The target is a toxin from Hyphomicrobiales.

Target sequence: MDIRWSDEKNDLLKLKFGFGFERIIIALSDGKLLSDRHHVNEERYPHQRQLIIEIEAYAFVVPYVETEDGIFLKTFFPSRKATRDYLKGEAP

Starting nanobody, numbered sequentially along the chain: QVQLQESGGGLVQAGGSLRLSCAVSGITFSDSVLYWYRQAPGKQRELVAIIFISGGALYADSAKGRFTISRDNTKNTVYLQMDNLKPEDTAVYYCNALFRLRHYWGQGTQVTVSS

Here is the predicted structure of the unmutated complex.
Amino acid sequence: MDIRWSDEKNDLLKLKFGFGFERIIIALSDGKLLSDRHHVNEERYPHQRQLIIEIEAYAFVVPYVETEDGIFLKTFFPSRKATRDYLKGEAP
Amino acid sequence: QVQLQESGGGLVQAGGSLRLSCAVSGITFSDSVLYWYRQAPGKQRELVAIIFISGGALYADSAKGRFTISRDNTKNTVYLQMDNLKPEDTAVYYCNALFRLRHYWGQGTQVTVSS
Repeated sequence: MDIRWSDEKNDLLKLKFGFGFERIIIALSDGKLLSDRHHVNEERYPHQRQLIIEIEAYAFVVPYVETEDGIFLKTFFPSRKATRDYLKGEAP
Repeated sequence: QVQLQESGGGLVQAGGSLRLSCAVSGITFSDSVLYWYRQAPGKQRELVAIIFISGGALYADSAKGRFTISRDNTKNTVYLQMDNLKPEDTAVYYCNALFRLRHYWGQGTQVTVSS
């Protein structure tokens, strides 16, 4: 499988949000990827990137790292700033 | 202007292989997420594969284990290697690039798999 995640983290995310990484995969398949960018703190996380994904008109940030076999999704969280920046068309 | 040009389609017998290419110009290829979509007659366009900027890939269930997406940033080209082709893979295959919040589409290349 080219996209992987921790089953333990996925269970925690399901408890917190009512859905896990599977919903991220559905969104990617539905053309809801908005951006694939460097982590905002490149000094602390030089090898991490972020997917910005739309779910029900809200932007979620999905930190990930490259692996030999593909990518590993670390977590996800909703972002008010990303929603503003990527869905409502506000420029910095 | 932005151009995406697919090539490598054609007629192939079931069980065969094809490699599709998509040459991209007019955008920063290394900052783009690349997609392959396909559309069979009478059906809606469907995702086949995504390759992220990192080089990681996501595949539709119908493509897993048979198709491989790849990119060459020095040639500004994304590829789809299609192995063990089946008649149900017959479709027009489209390249797509996401760059700066916009999706850019190629014109498509026909793949026909005979039984």

Every structure and binding outcome here is a computed prediction, and none has been measured.

## Mutant 1: Y35D/F52Y

Y35D/F52Y is predicted to perform far worse than the parent sequence, here the starting nanobody. F52 in CDR2 normally sits among target I3, L28, L33, L51 and I71, while Y35 in CDR1 grazes target L33. The mutant has no reliable docking arrangement. Bringing a hydroxyl and a charge toward this greasy surface is probably costly, though either mutation could be responsible.

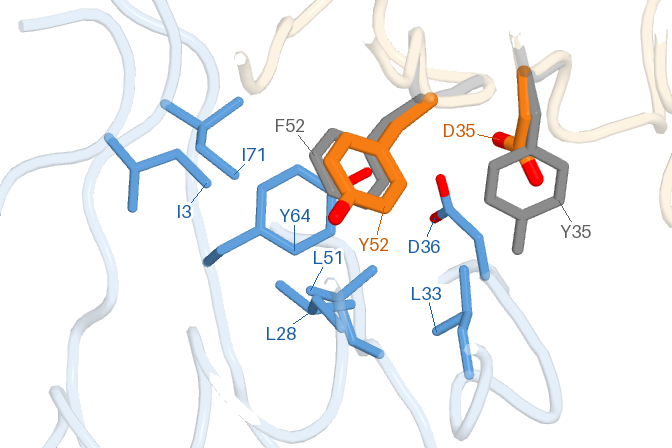
F52Y and Y35D laid onto the parent's pose near target I3, L28, L33, L51 and I71, with old side chains gray, new ones orange and target residues blue. Here and below, any dashes link polar atoms that lie close in one sampled model; some don't hold up in repeat predictions, and the text doesn't count them.

## Mutant 2: Y59Q/L98S

Y59Q/L98S leaves the nanobody a much weaker predicted binder. In the parent sequence, L98 in CDR3 rests against target L33 and Y59 in CDR2 skims target D2. With both changed, no convincing complex emerges. Losing leucine's hydrophobic contact is a plausible cause, but the pair cannot be separated.

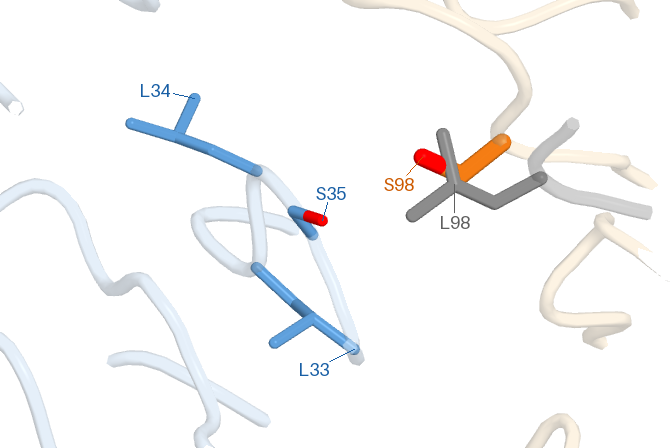
L98S beside target L33, L34 and S35.

## Mutant 3: I53L/L98M

If I53L/L98M goes in, the parent sequence is expected to remain the better binder. Position 53 in CDR2 keeps its backbone hydrogen bond to target D36 and its packing against D36 and R49. M98 reaches target L34 as well as L33. Elsewhere, binder Y59 meets target M1 and binder L101 meets target L34, but F52 loses target I3, which may offset those gains.

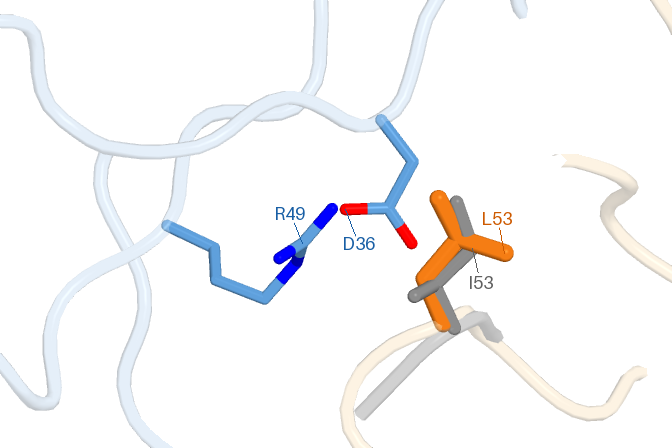
I53L next to target D36 and R49.

## Mutant 4: L98M

L98M alone is predicted to bind less tightly than the parent sequence. Methionine spreads across target L33, L34 and S35, where leucine meets only L33, so lost contact does not explain the result. The branched, less flexible leucine may simply cost less to hold in place.

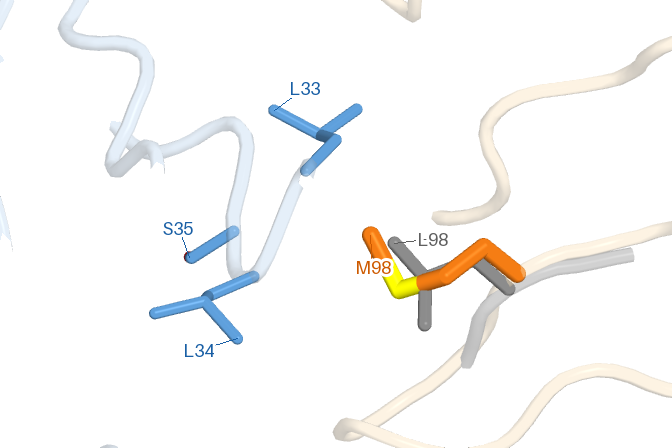
L98M along target L33, L34 and S35.

## Mutant 5: V33Y

Compared with the parent sequence, V33Y ranks far lower for predicted binding. Binder V33, in CDR1, fits against target L33 and D36, and with tyrosine there the nanobody cannot be placed with confidence. The likely reading is that the site has too little room for an aromatic ring.

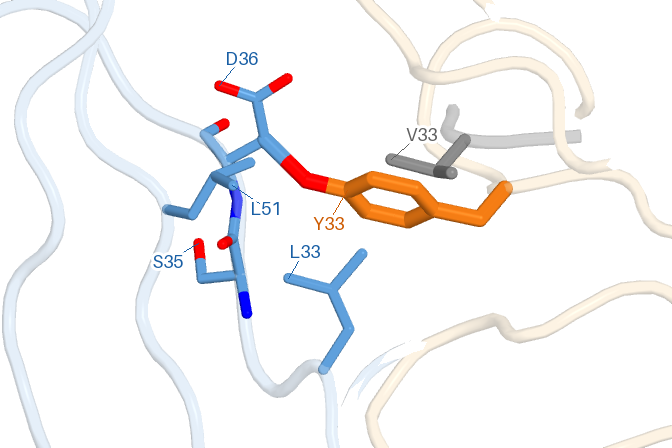
V33Y with target L33, S35, D36 and L51.

## Mutant 6: L58S/L98M

The predicted effect of L58S/L98M on binding is unfavorable. L58 in CDR2 covers target I3 and L28, whereas serine reaches only I3. Binder I50 also loses target L28, and F52 loses target L33, while M98 again spans target L33 to S35. Thinner hydrophobic packing may contribute, but L98M is already a setback on its own.

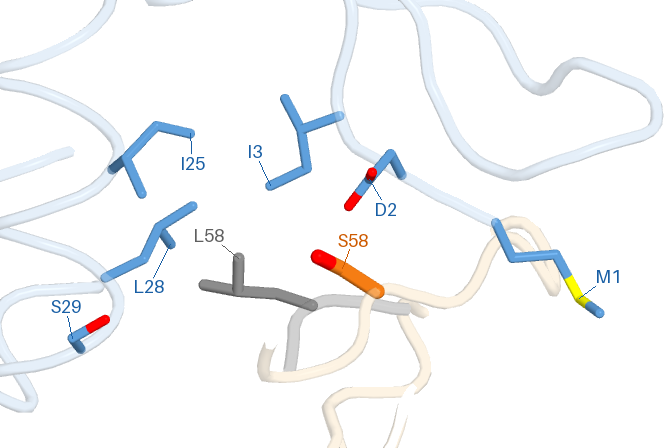
L58S near target I3, I25, L28 and S29.

## Mutant 7: Y35F/L58Y/R100N

Y35F/L58Y/R100N is predicted to perform better against the target, and it becomes the parent sequence. Y58 keeps target I3 and trades L28 for I25, and the backbone of binder Y59 gains a hydrogen bond to target D2. F35 still only brushes target L33, and position 100 in CDR3 has no lasting contact before or after. The visible changes cluster around position 58, but no single mutation can take the credit.

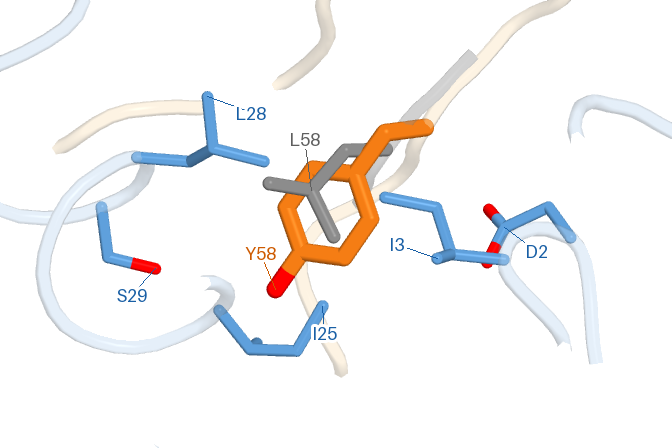
L58Y among target D2, I3, I25, L28 and S29.

## Mutant 8: L98A

L98A makes the nanobody a weaker predicted binder. In the new parent sequence, L98 lies against target L33 and L34, while alanine hardly reaches L33. Binder H103 picks up packing and a hydrogen bond at the backbone of target G31, apparently too little to replace the missing hydrophobic bulk.

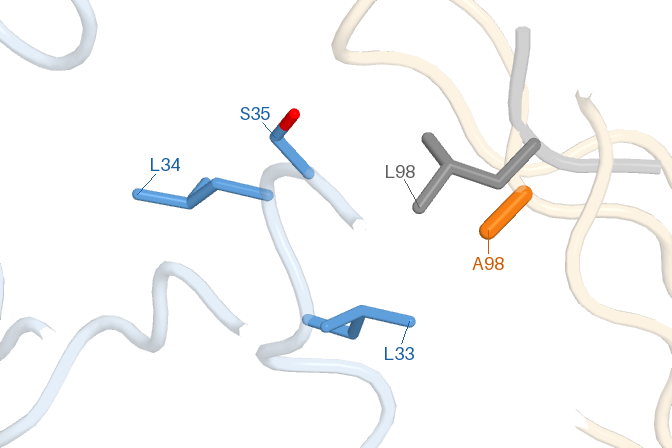
L98A facing target L33, L34 and S35.

## Mutant 9: I50V/L98K/L101R

With I50V/L98K/L101R, the parent sequence is expected to stay ahead in binding. Shortening I50 in CDR2 removes its contact with target L28. K98 keeps target L33 and L34 and hydrogen bonds to the L33 backbone, while R101 in CDR3 exchanges packing against target Y86 for a hydrogen bond to the D85 backbone. The new bonds probably fail to repay the lost packing and the cost of pulling water off charged groups.

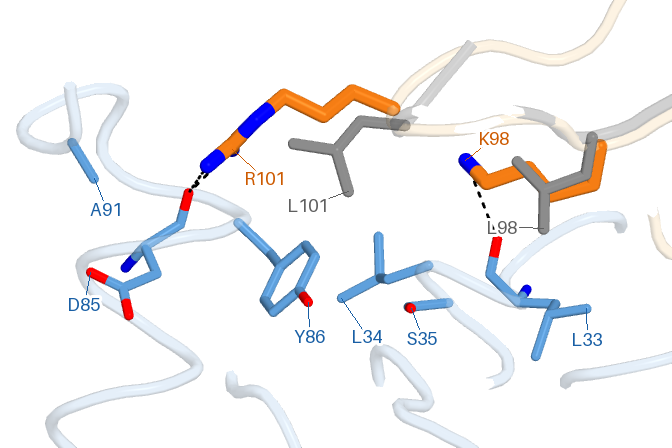
L101R and L98K with target L33, L34, D85 and Y86.

## Mutant 10: I53L/H103Y

I53L/H103Y is predicted to bind more tightly, and both mutations join the parent sequence. The contacts do not show why. L53 retains the backbone hydrogen bond to target D36 and the packing against D36 and R49. In CDR3, Y103 hydrogen bonds to the backbone of target L33, just as histidine does. A better fit at either site is possible.

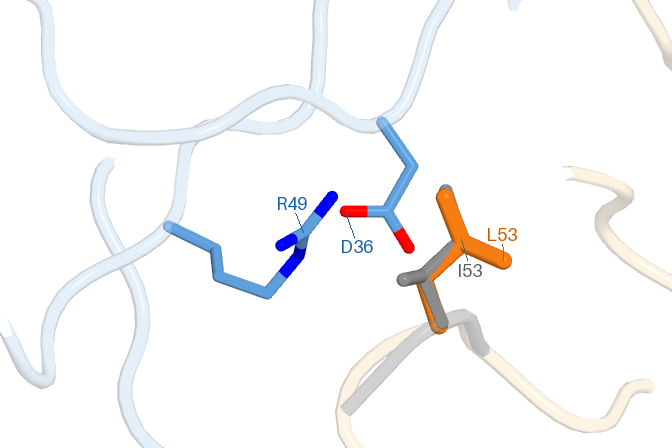
I53L against target D36 and R49.

## Mutant 11: V33S

Set against the parent sequence, V33S ranks far lower for computed binding. Serine only grazes target L33 and D36, where valine packs, although binder F35 now settles against target L33. Together with V33Y, this suggests that the position needs a side chain that is both compact and nonpolar.

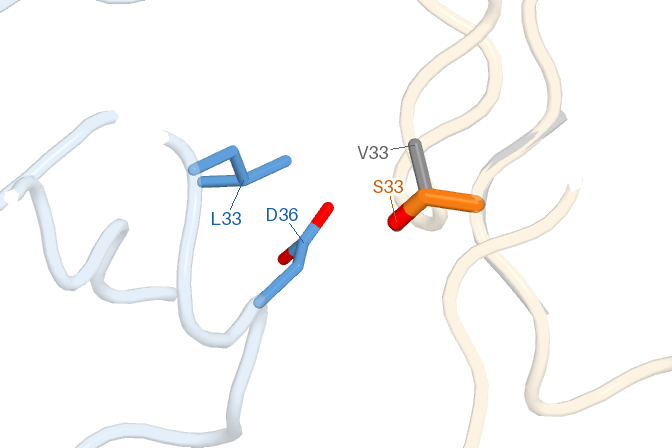
V33S beside target L33 and D36.

## Mutant 12: S54D/Y103S

S54D/Y103S is unfavorable for predicted binding, and the nanobody docks differently. S54 in CDR2 sits against target Y64 and E66, but D54 instead forms a salt bridge with target R4. Position 103 leaves the backbone of target L33 to bond with that of S29. Repulsion from target E66 and loss of the tyrosine's reach could each encourage the shift.

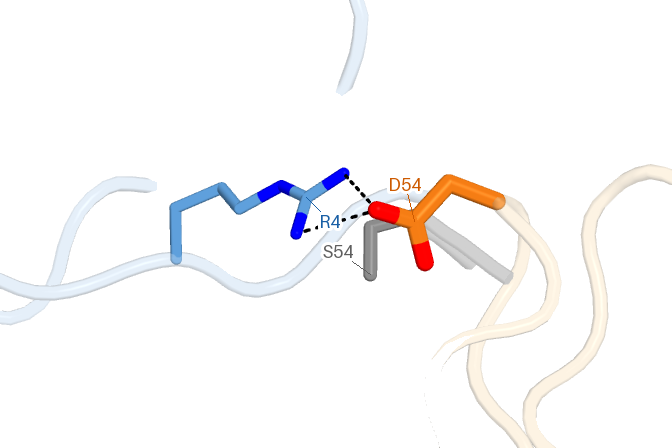
S54D and target R4, with the old binder laid onto the new pose.

## Mutant 13: Y103F

Y103F is predicted to perform far worse than the parent sequence. Removing just the hydroxyl eliminates the hydrogen bond to the backbone of target L33, leaving the ring in faint contact with G31 and L33. Binder Y58 gains a hydrogen bond to target S29, but F52 loses target I3. So small a change points to the hydroxyl as an important anchor.

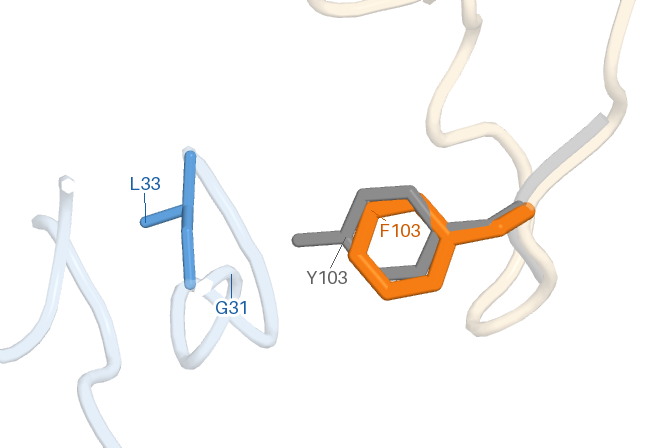
Y103F near target G31 and L33.

## Mutant 14: I50L/F52Q/L53F

I50L/F52Q/L53F leaves a much weaker predicted binder, with no trustworthy placement on the target. In the parent sequence, I50 meets target L28, F52 nestles among target I3, L28, L51 and I71, and L53 lies against target D36 and R49. Polar glutamine seems poorly suited to that hydrophobic patch, though altered shape at 50 or extra bulk at 53 could also matter.

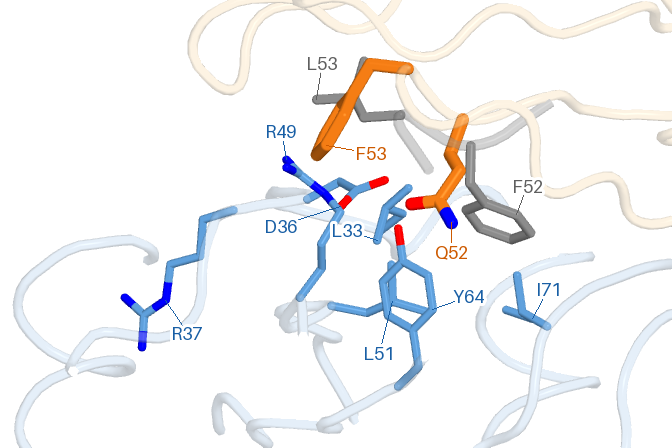
F52Q and L53F laid onto the parent's pose near target L33, D36, R49, L51 and I71.

## Mutant 15: I50K/S54N

If I50K/S54N goes in, the parent sequence is expected to be the better binder by a wide margin. The parent's I50 touches target L28 and its S54 touches target Y64 and E66, but the mutant gives no dependable complex. Lysine would put a charge beside a leucine, and asparagine may crowd the serine's site. Either could explain the drop.

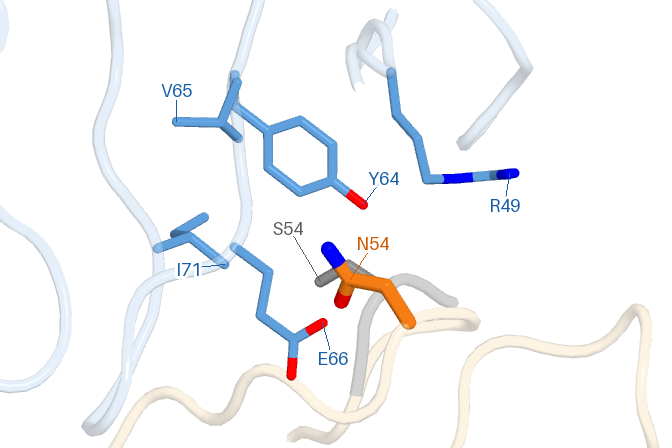
S54N laid onto the parent's pose near target R49, Y64, E66 and I71.

## Mutant 16: G56A/L98M

G56A/L98M is predicted to bind far less tightly. A56 in CDR2 stays at the fringe of target E66 and I71, and M98 keeps target L33 and L34. Despite gains elsewhere, F52 loses target I3 and S54 loses target Y64. The added methyl may distort a loop that relies on glycine's flexibility, but L98M, unfavorable in an earlier background, may share the blame.

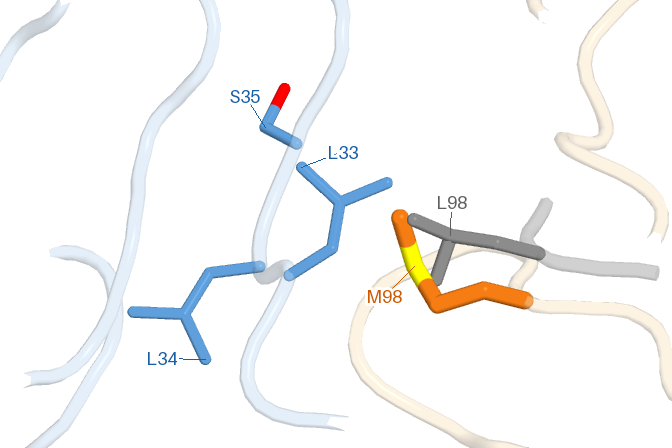
L98M next to target L33, L34 and S35.

## Mutant 17: Y103Q

Benchmarked against the parent sequence, Y103Q ranks lower for predicted binding. Glutamine can donate a hydrogen bond, yet it misses the backbone of target L33 and only skims G31 and L33. Along with the phenylalanine and serine mutants, this suggests that the donor must be held at a suitable distance and angle, as a ring allows.

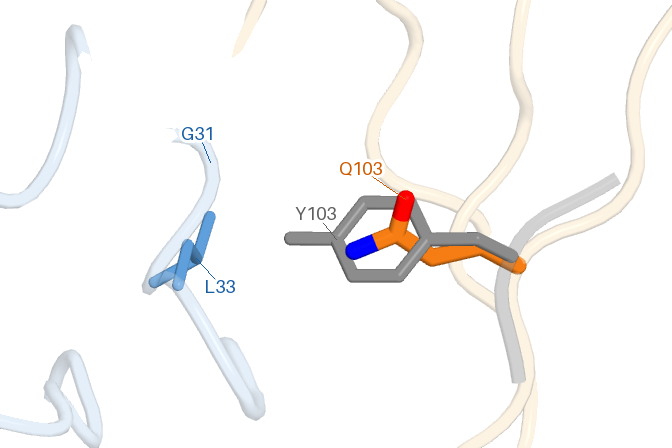
Y103Q beside target G31 and L33.

## Mutant 18: L53T

The computed effect of L53T on binding is strongly unfavorable. Threonine keeps the backbone bond to target D36 and adds hydrogen bonds to D36 and R49, but loses the packing against R49. Leucine's nonpolar cover of the arginine is probably worth more than bonds that water can also supply to these charged residues.

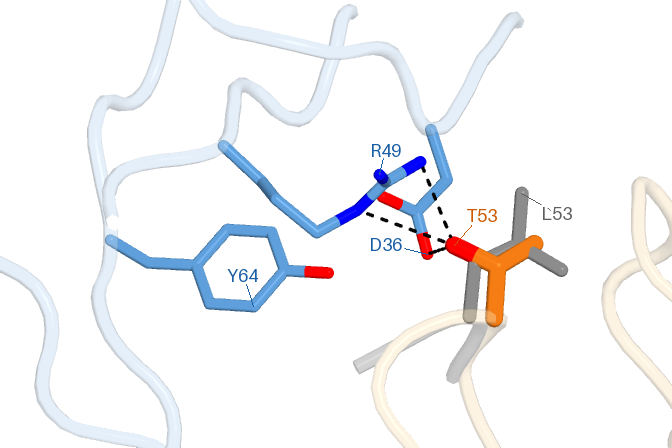
L53T with target D36, R49 and Y64.

## Mutant 19: Y59M

Y59M is predicted to outperform the parent sequence, and it is kept. Y59 lies against target D2 and bonds to it through its own backbone, whereas M59 packs against target M1. Binder A57 and framework T68 also close in on M1, and A57 forms a backbone-to-backbone hydrogen bond with target D2. This snugger hold on the target's N-terminus appears to outweigh Y58 losing target I25.

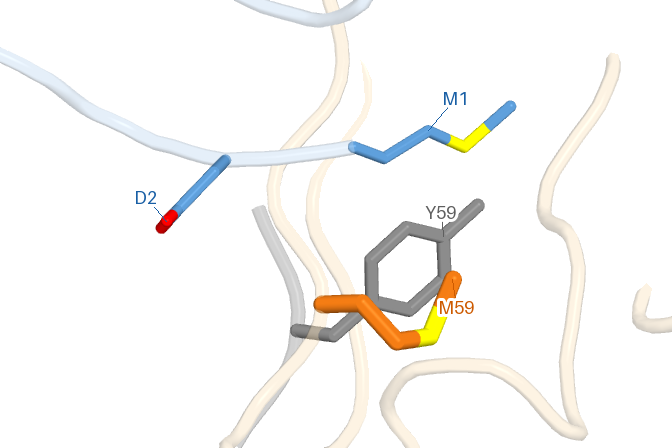
Y59M beside target M1 and D2.

## What the predictions favor

The best design carries Y35F/I53L/L58Y/Y59M/R100N/H103Y. It is predicted to bind far better than the starting nanobody, with a confidently modeled interface.

Final sequence: QVQLQESGGGLVQAGGSLRLSCAVSGITFSDSVLFWYRQAPGKQRELVAIIFLSGGAYMADSAKGRFTISRDNTKNTVYLQMDNLKPEDTAVYYCNALFNLRYYWGQGTQVTVSS

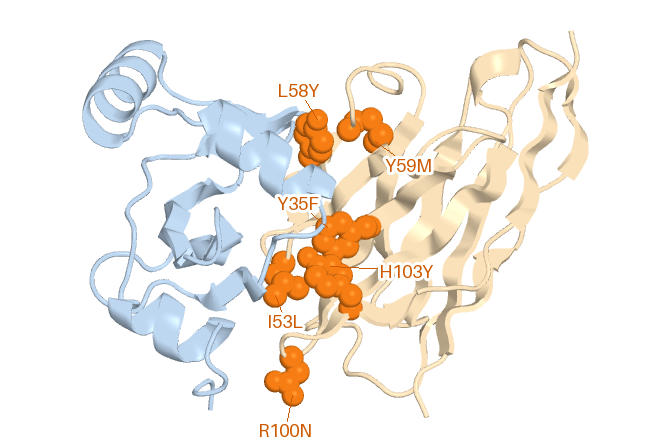
The whole final complex, with the target pale blue, the binder pale orange and side chains that differ from the start as orange spheres.

The predictions favor a hydrophobic center built on CDR2. Binder F52 sits among target I3, L28, L51 and I71, supported by I50 on target L28 and Y58 on target I3. Around it, they favor nonpolar side chains of a particular size: compact valine at 33 against target L33 and D36, leucine at 53 over target D36 and R49, and leucine at 98 on target L33 and L34. Binder L101 on target Y86 and framework L47 on target S29 extend this surface, though neither is tested alone.

The favored hydrogen bonds involve backbone atoms. Binder Y103 reaches the backbone of target L33, and the binder's backbone meets target D36 at position 53 and target D2 at position 57. Near the target's N-terminus, methionine at 59 helps enclose target M1, and framework K64 forms a salt bridge with target D2.

The predictions disfavor enlarging position 33 or making it polar, shrinking or lengthening L98, putting threonine at 53 and removing the Y103 hydroxyl. Polar or charged residues at 50 and 52 and larger ones at 54 and 56 also look risky, although that evidence comes only from combined mutations. Extra hydrogen bonds or salt bridges generally do not improve predicted binding here when they come at the expense of hydrophobic packing.